# Side-chain substitutions in a minibinder against a Streptomyces DksA C4-type domain-containing protein

The target was a DksA C4-type domain-containing protein from Streptomyces, or possibly one domain of it: MPSRSVPGVGRLPERLSVVRERMGGMELEQALHTARALVLADLVAGEVADAEIVSLVEDSVTHRRWWVEQWPEGAEFVAGLIAQDVQDALLERYGRWPLCPVCLHGGDPHALDVEPELGPDPYWVCPKTAVSVARVGSLGATGGG

The starting design was a 63-residue minibinder: QPPPAFGLSLAELDEAFRRYRNDPEFRRLAKRLRDPLREPPDPDNLEEFRRLLAEIEDFVRRR

Modelled complex:
């Protein structure tokens, strides 16, 4: 890692226990792993998970690893970013995902949006009604209550 | 050597995206963030990303 961080600058003399660097490599990989699992769960819930689509998830994880290496705070935001990456990739090849369950009977199917675009607790939101449908990773839970 | 890449803390950024989710100016800034994020974080994309976050910081501070 480059010398971007300045060790000890003004923050070390405090009596907090151990100064933790923002993110170590293991913590970054755990954040990416968790985000991958959440997005895969939503793909499984939509019955769209197959080997090619799993590969799109892996490409997105790789892309976000590169970003988090340059922006460690972003590790908390990767679930929403990966969900959006996969959504964009699916639109190019397969179609809209995930389909909004709120508006299906209206005859105008559309995909849910991830909101907020940057945040540690992103939701799938209907862009037409503003209804929050589920947290990213929890689309499979909406059918059972 | 540039200062920290971003003026807002993680908590402040999270709060901004939550609090101003319906503000039209904020929505435009949030949508623009996707452009550099779609590409690898090379120096040009990192600079653009930092600049957009600075615009968000300015938006928040005007509040």

The target site combined a helical surface bearing Trp66, Trp67, Trp71 and Phe77 with a stretch running from Glu115 to Pro120. Below, residues numbered from His63 upward belong to the target, and lower numbers to the binder.

All structures and effects came from computation, not from experiment. Each variant was made from, and compared with, the best design so far, called the working design.

## Leu10 to Pro

Leu10, in the binder's first helix, lay against target Glu76 and Phe77. With proline there, predicted affinity improved greatly, and the variant became the working design. Pro10 rested on Glu73 and Glu76. Its rigid ring may have steadied the start of the helix, although the contacts alone did not explain so large a gain.

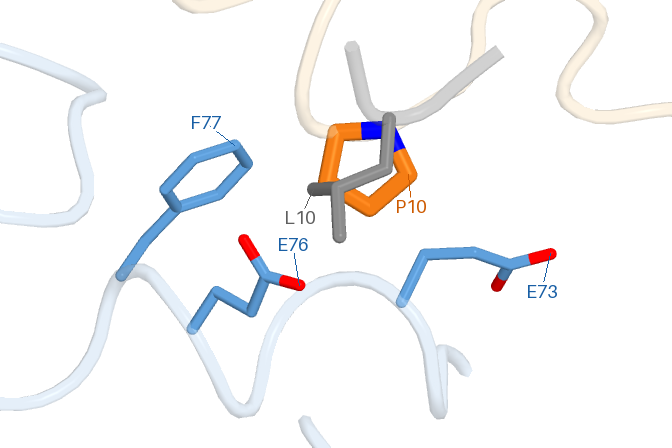
Leu10 to Pro beside Glu73, Glu76 and Phe77, with the old side chain gray, the new one orange and target residues blue. Here and below, any dashes link polar atoms that lie close in one sampled model; the discussion ignores those that don't recur across predictions.

## Phe6 to Ala, Leu37 to Tyr and Phe49 to Val

Loop residue Phe6 touched target Trp71, and Phe49, in helix 3, touched Trp67 and Trp71. Leu37, in helix 2, met Trp67 and made backbone hydrogen bonds to His63 and Arg64. What these substitutions did was sharply reduce predicted binding. The complex could not be modelled reliably, perhaps because three tryptophan contacts were altered at once.

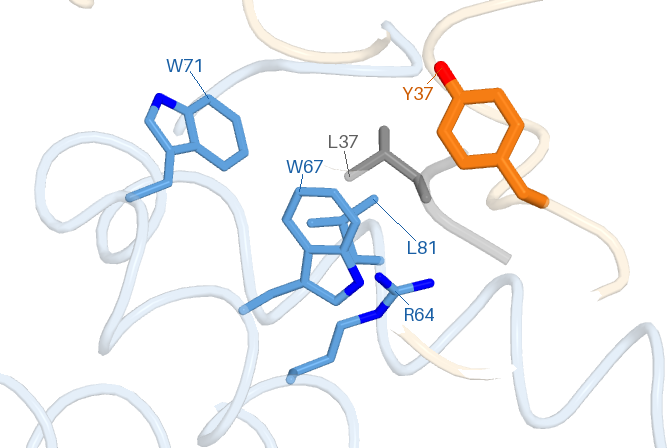
Leu37 to Tyr, overlaid on the earlier pose, with target Arg64, Trp67, Trp71 and Leu81.

## Phe49 to Met

Methionine alone replaced the ring lying against target Trp67 and Trp71. The computed verdict was a large loss. No dependable binding arrangement emerged, suggesting that a flexible hydrophobic chain could not stand in for a flat ring.

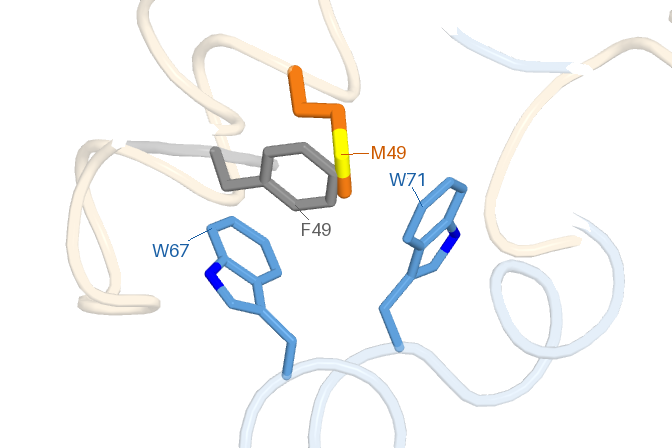
Phe49 to Met beside target Trp67 and Trp71.

## Leu46 to Val

Leu46, in helix 3, contacted target Trp67 and Gln70. With valine, predicted affinity worsened. Both contacts survived and others appeared nearby, but the shorter, beta-branched side chain may have filled the space less well or suited the helix less.

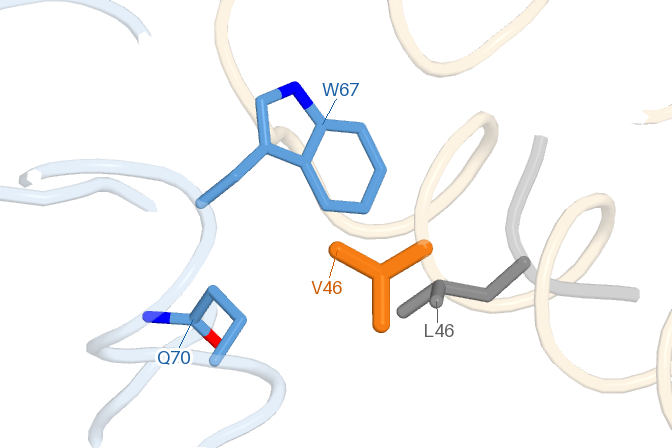
Leu46 to Val beside target Trp67 and Gln70.

## Pro2 to Asn, Arg21 to Gly and Arg38 to Gly

In the binder's loops, Pro2 had no lasting target contact and Arg21 formed a salt bridge with Glu115. Arg38, in helix 2, grazed His63. The substitutions greatly weakened modelled binding. The bridge vanished and the binder shifted, taking Pro10 off Glu73 and Glu76. Both lost charge and glycine's flexibility could have contributed.

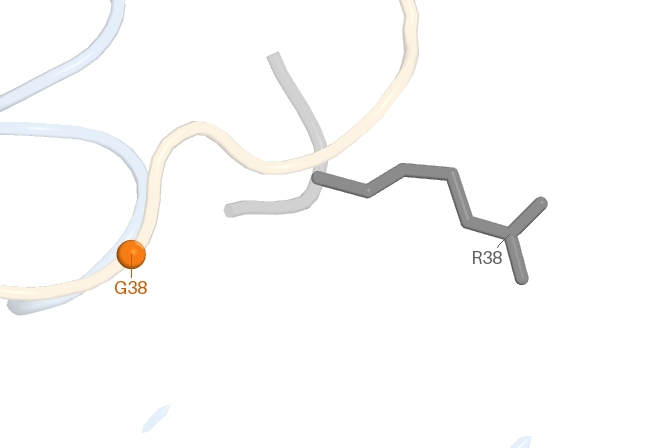
Arg38 to Gly, with the old binder overlaid on the new pose and no target residue near enough to draw.

## Arg21 to Lys

Lysine replaced the arginine paired with target Glu115. The predicted effect was neutral, and arginine stayed. Lys21 kept the salt bridge, so either positive group appeared to serve.

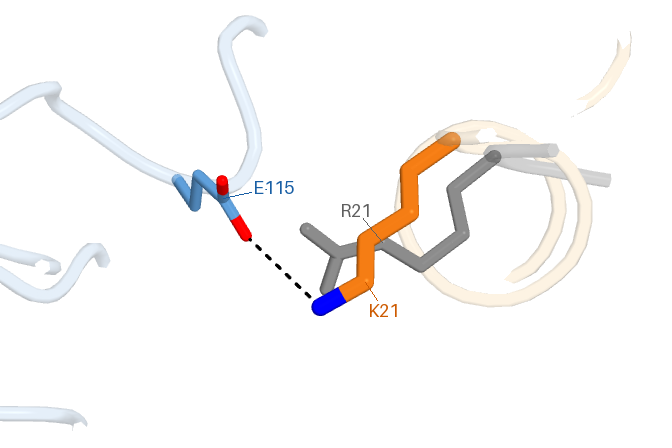
Arg21 to Lys beside target Glu115.

## Asp14 to Ser, Arg18 to Tyr and Pro36 to Ala

In helix 1, Asp14 lay against target Gly119 and Pro120, while Arg18 had no regular partner. Pro36, in helix 2, brushed Trp67. Predicted affinity improved, and all three substitutions entered the working design.

Ser14 hydrogen-bonded to the backbone of Leu118, whereas Tyr18 and Ala36 only skimmed Pro116 and Trp67, respectively. Binder Leu13 gained contact with Trp71 and Leu118, and Leu37 added a backbone hydrogen bond to Trp67. A small, neutral hydroxyl may have suited this acidic target loop better than a carboxylate, but no substitution was tested separately.

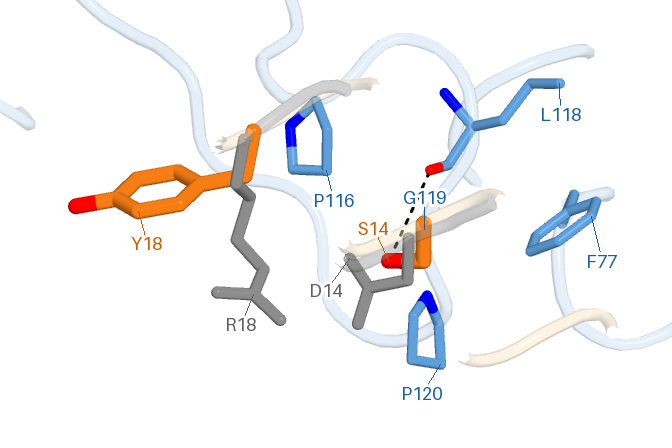
Asp14 to Ser and Arg18 to Tyr, with the old binder overlaid on the new pose, near target Phe77, Pro116, Leu118 and Pro120.

## Arg27 to Gly, Arg34 to Leu and Glu39 to Phe

In helix 2, Arg27 paired with target Glu117, while Arg34 paired with Asp88 and hydrogen-bonded to Gln84. Loop residue Glu39 made a backbone hydrogen bond to Trp67. The substitutions left predicted binding about as it was and were not kept. Both salt bridges disappeared, but Leu34 settled against Glu117 and Leu118, possibly compensating. Phe39 retained the backbone bond.

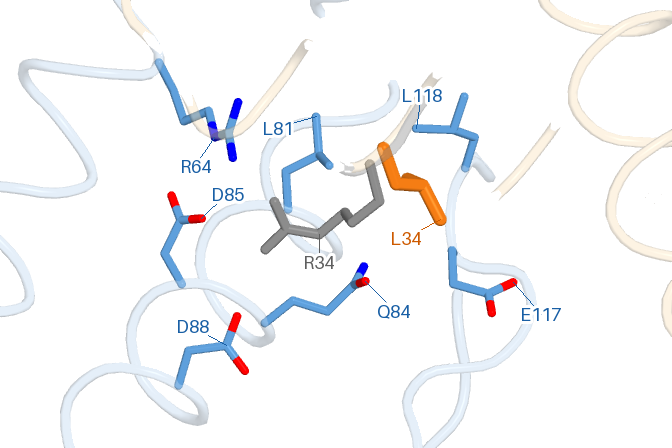
Arg34 to Leu near target Gln84, Asp88, Glu117 and Leu118.

## Pro2 to Glu, Pro40 to Ser and Phe49 to Tyr

Pro2 lacked a target partner, loop residue Pro40 lightly touched His63 and Trp67, and Phe49 met Trp67 and Trp71. The computed result was a heavy loss. Glu2 remained free, Ser40 reached Trp66 and Tyr49 kept both tryptophans, but Leu13 lost Trp71. Tyrosine's hydroxyl may have disturbed this cluster, though the proline replacements could also have mattered.

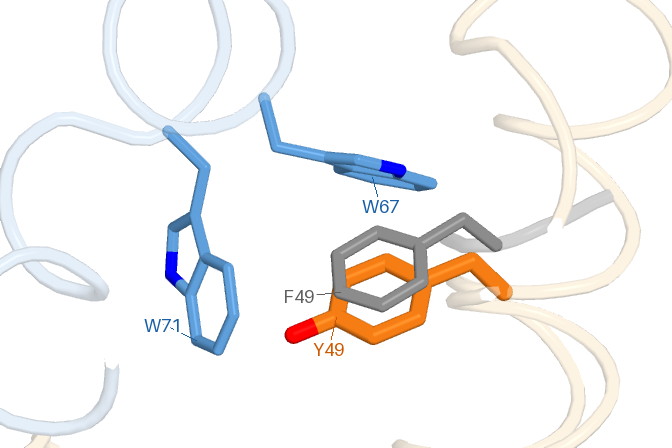
Phe49 to Tyr beside target Trp67 and Trp71.

## Phe17 to Ile, Arg34 to Phe and Pro41 to Leu

Phe17, in helix 1, covered target Glu117 and Leu118, Arg34 engaged Gln84 and Asp88, and loop residue Pro41 nestled against Trp66, Trp67 and Gln70. Expected affinity fell steeply, and the binder could not be placed with confidence. Since Arg34 had already been replaced without net cost, the other two substitutions were likelier causes.

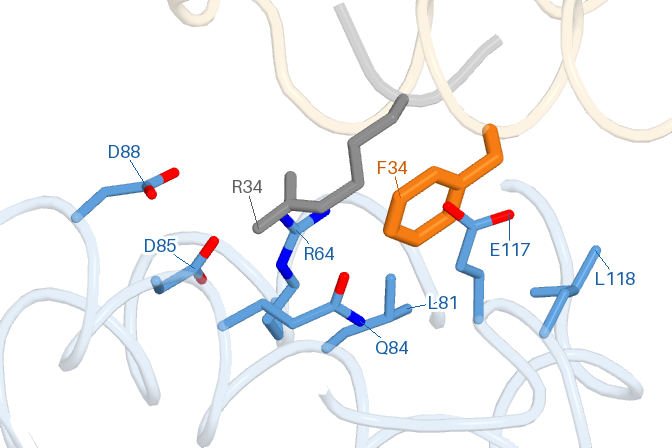
Arg34 to Phe near target Leu81, Gln84 and Asp88.

## Arg21 to Met

In the working design, Arg21 now only grazed target Glu115. What methionine did was greatly reduce predicted binding. Met21 found no stable contact, and Phe6 lost Trp71. Longer-range attraction to the acidic target may have mattered, which would fit the tolerance of lysine.

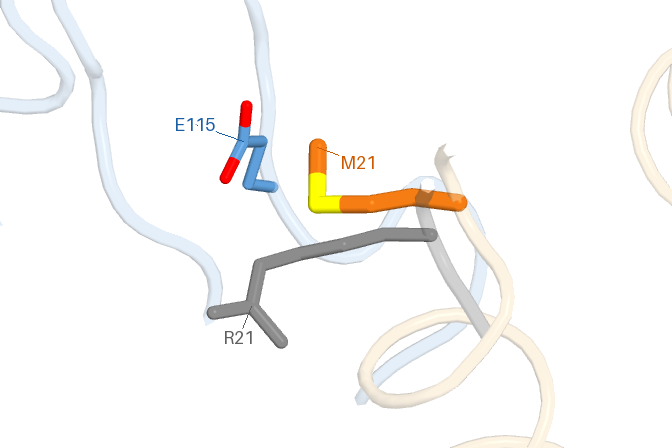
Arg21 to Met beside target Glu115.

## Leu13 to Tyr, Arg34 to Met and Phe49 to His

Leu13, in helix 1, contacted target Trp71, Phe77 and Leu118. Arg34 held Gln84 and Asp88, and Phe49 met Trp67 and Trp71. The predicted verdict was a large loss. Tyr13 scarcely reached Phe77 and Leu118, Met34 lay on Glu117 and Leu118, and His49 traded ring packing for a hydrogen bond to Trp67. Leu37 also lost backbone bonds. The more polar rings probably fitted this hydrophobic patch poorly.

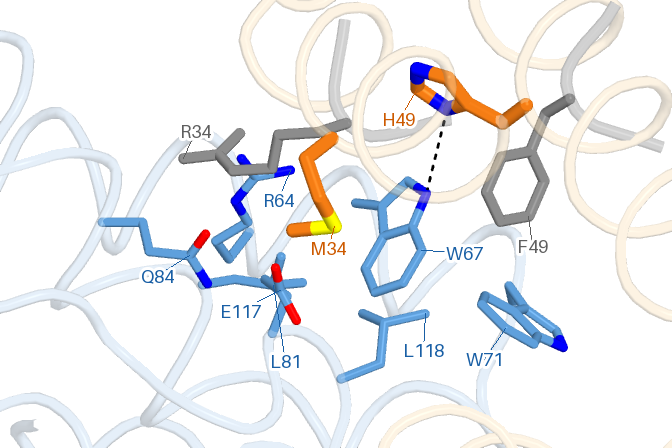
Arg34 to Met and Phe49 to His near target Trp67, Trp71, Glu117 and Leu118.

## Ala36 to Val, Glu39 to Gln and Phe49 to Leu

All three original residues met target Trp67: Ala36 faintly, Glu39 by a backbone hydrogen bond, and Phe49 while also touching Trp71. Predicted affinity worsened greatly. Val36 pressed against Trp67, Gln39 kept the bond and Leu49 reached both tryptophans, yet Leu13 lost Trp71. The missing aromatic ring was a plausible cause.

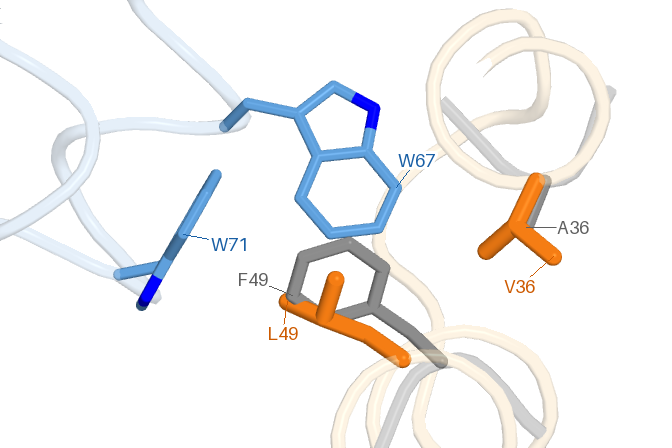
Phe49 to Leu and Ala36 to Val beside target Trp67 and Trp71.

## Phe49 to Ala

The side chain spanning target Trp67 and Trp71 became a methyl group. This sharply reduced modelled binding. Ala49 touched only Trp67, and Leu13 lost Trp71 and Leu118. Binder Asn45 and Leu53 picked up tryptophan contacts, apparently without making up for the ring.

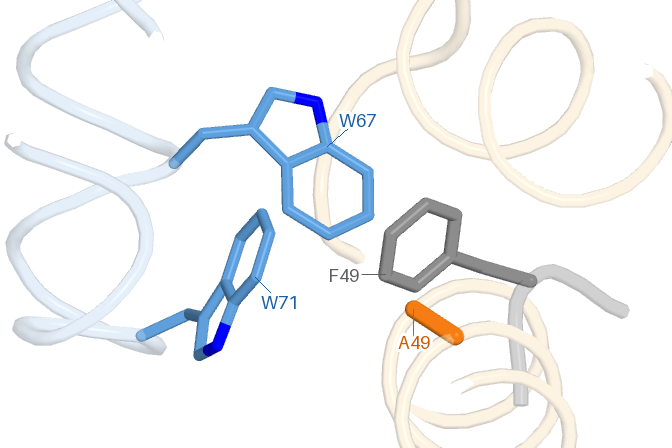
Phe49 to Ala beside target Trp67 and Trp71.

## Phe49 to Leu

Leucine, now as the sole substitution, replaced the ring against target Trp67 and Trp71. The computed verdict was a large loss. Leu49 kept both contacts, but Leu13 again parted from Trp71. Phenylalanine's flat face may have helped seat that tryptophan against the rest of the binder.

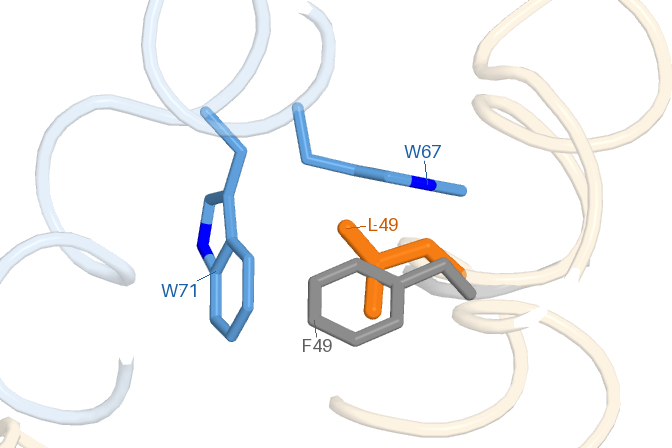
Phe49 to Leu beside target Trp67 and Trp71.

## Arg34 to Asn

Arg34 hydrogen-bonded to target Gln84 and formed a salt bridge with Asp88. With asparagine, predicted affinity was roughly maintained, and the working design stood. Asn34 merely brushed Glu117, implying that arginine's bonds added little, as often happens when water competes for polar groups.

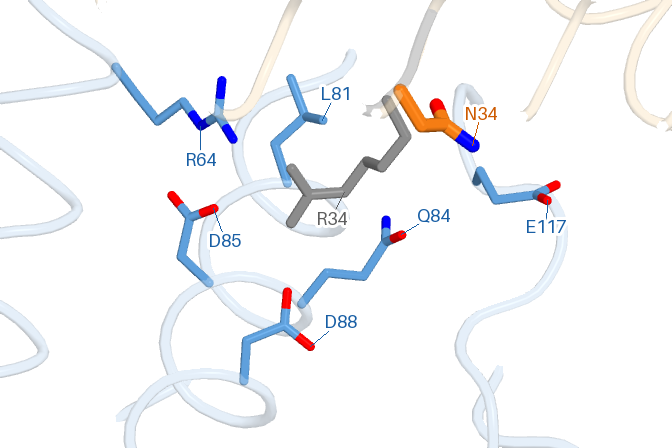
Arg34 to Asn near target Gln84, Asp88 and Glu117.

## Leu13 to Ile, Arg34 to Trp and Phe49 to Val

Leu13 touched target Trp71, Phe77 and Leu118, Arg34 engaged Gln84 and Asp88, and Phe49 spanned Trp67 and Trp71. Together the substitutions reduced predicted binding. Ile13 and Val49 both lost Trp71, while Trp34 lay against Leu81 and Gln84. That new packing may explain why the loss was milder than in other variants lacking Phe49, although its effect was not isolated.

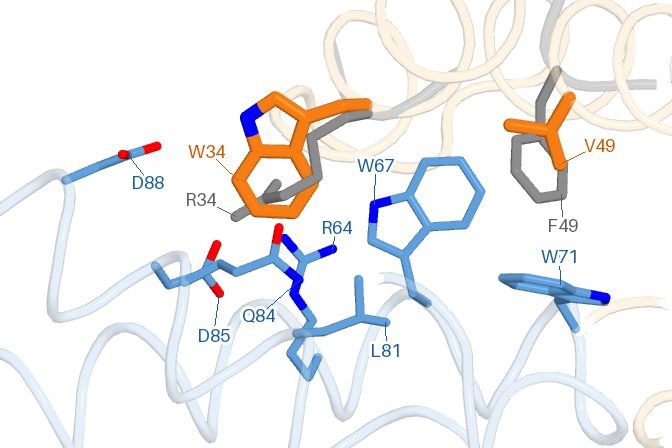
Arg34 to Trp and Phe49 to Val near target Trp67, Trp71, Leu81 and Gln84.

## Arg38 to Lys

Arg38 now made a backbone hydrogen bond to target His63 and a salt bridge with Asp88. The predicted result was neutral, and lysine was not adopted. Lys38 preserved both interactions, presumably because the charge was conserved, although Phe6 lost Trp71.

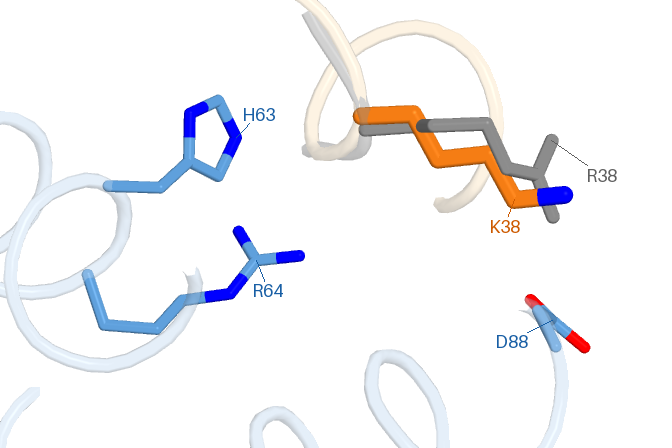
Arg38 to Lys beside target His63, Arg64 and Asp88.

## The resulting design

The best design carried Leu10 to Pro, Asp14 to Ser, Arg18 to Tyr and Pro36 to Ala, and was predicted to bind far better than the start, with a confidently modelled interface: QPPPAFGLSPAELSEAFYRYRNDPEFRRLAKRLRDALREPPDPDNLEEFRRLLAEIEDFVRRR

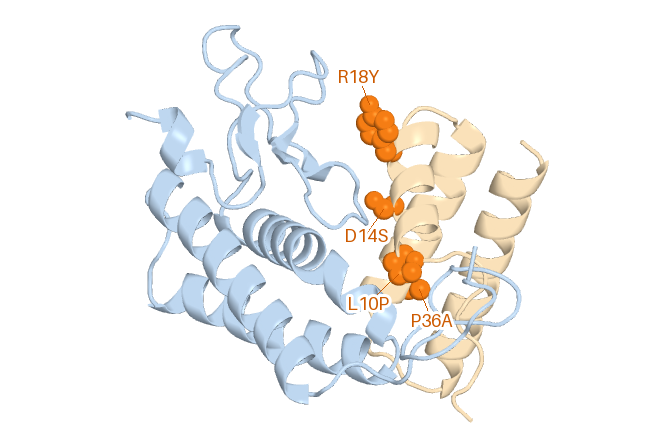
The final complex, with the target pale blue, the binder pale orange and side chains that differ from the start as orange spheres.

## What the target asked of a binder

The predictions favored close hydrophobic packing around target Trp67 and Trp71, supplied by binder Leu13, Leu37, Pro41, Leu46 and above all Phe49. Every variant that replaced Phe49 fared worse, and position 46 preferred leucine to valine. Backbone hydrogen bonds from residues 37 to 39 accompanied this packing.

Along helix 1, the predictions favored proline at 10 and, as a set with Ala36, serine at 14 and tyrosine at 18, with Phe17 lying against the target loop. Position 21 called for a positive charge near Glu115. Position 38 accepted arginine or lysine, while the salt bridges from 34 and, less certainly, 27 appeared dispensable.

The changes to avoid, on these predictions, were aliphatic or more polar replacements for Phe49, a neutral residue at 21, and substitutions that separated Leu13 from Trp71.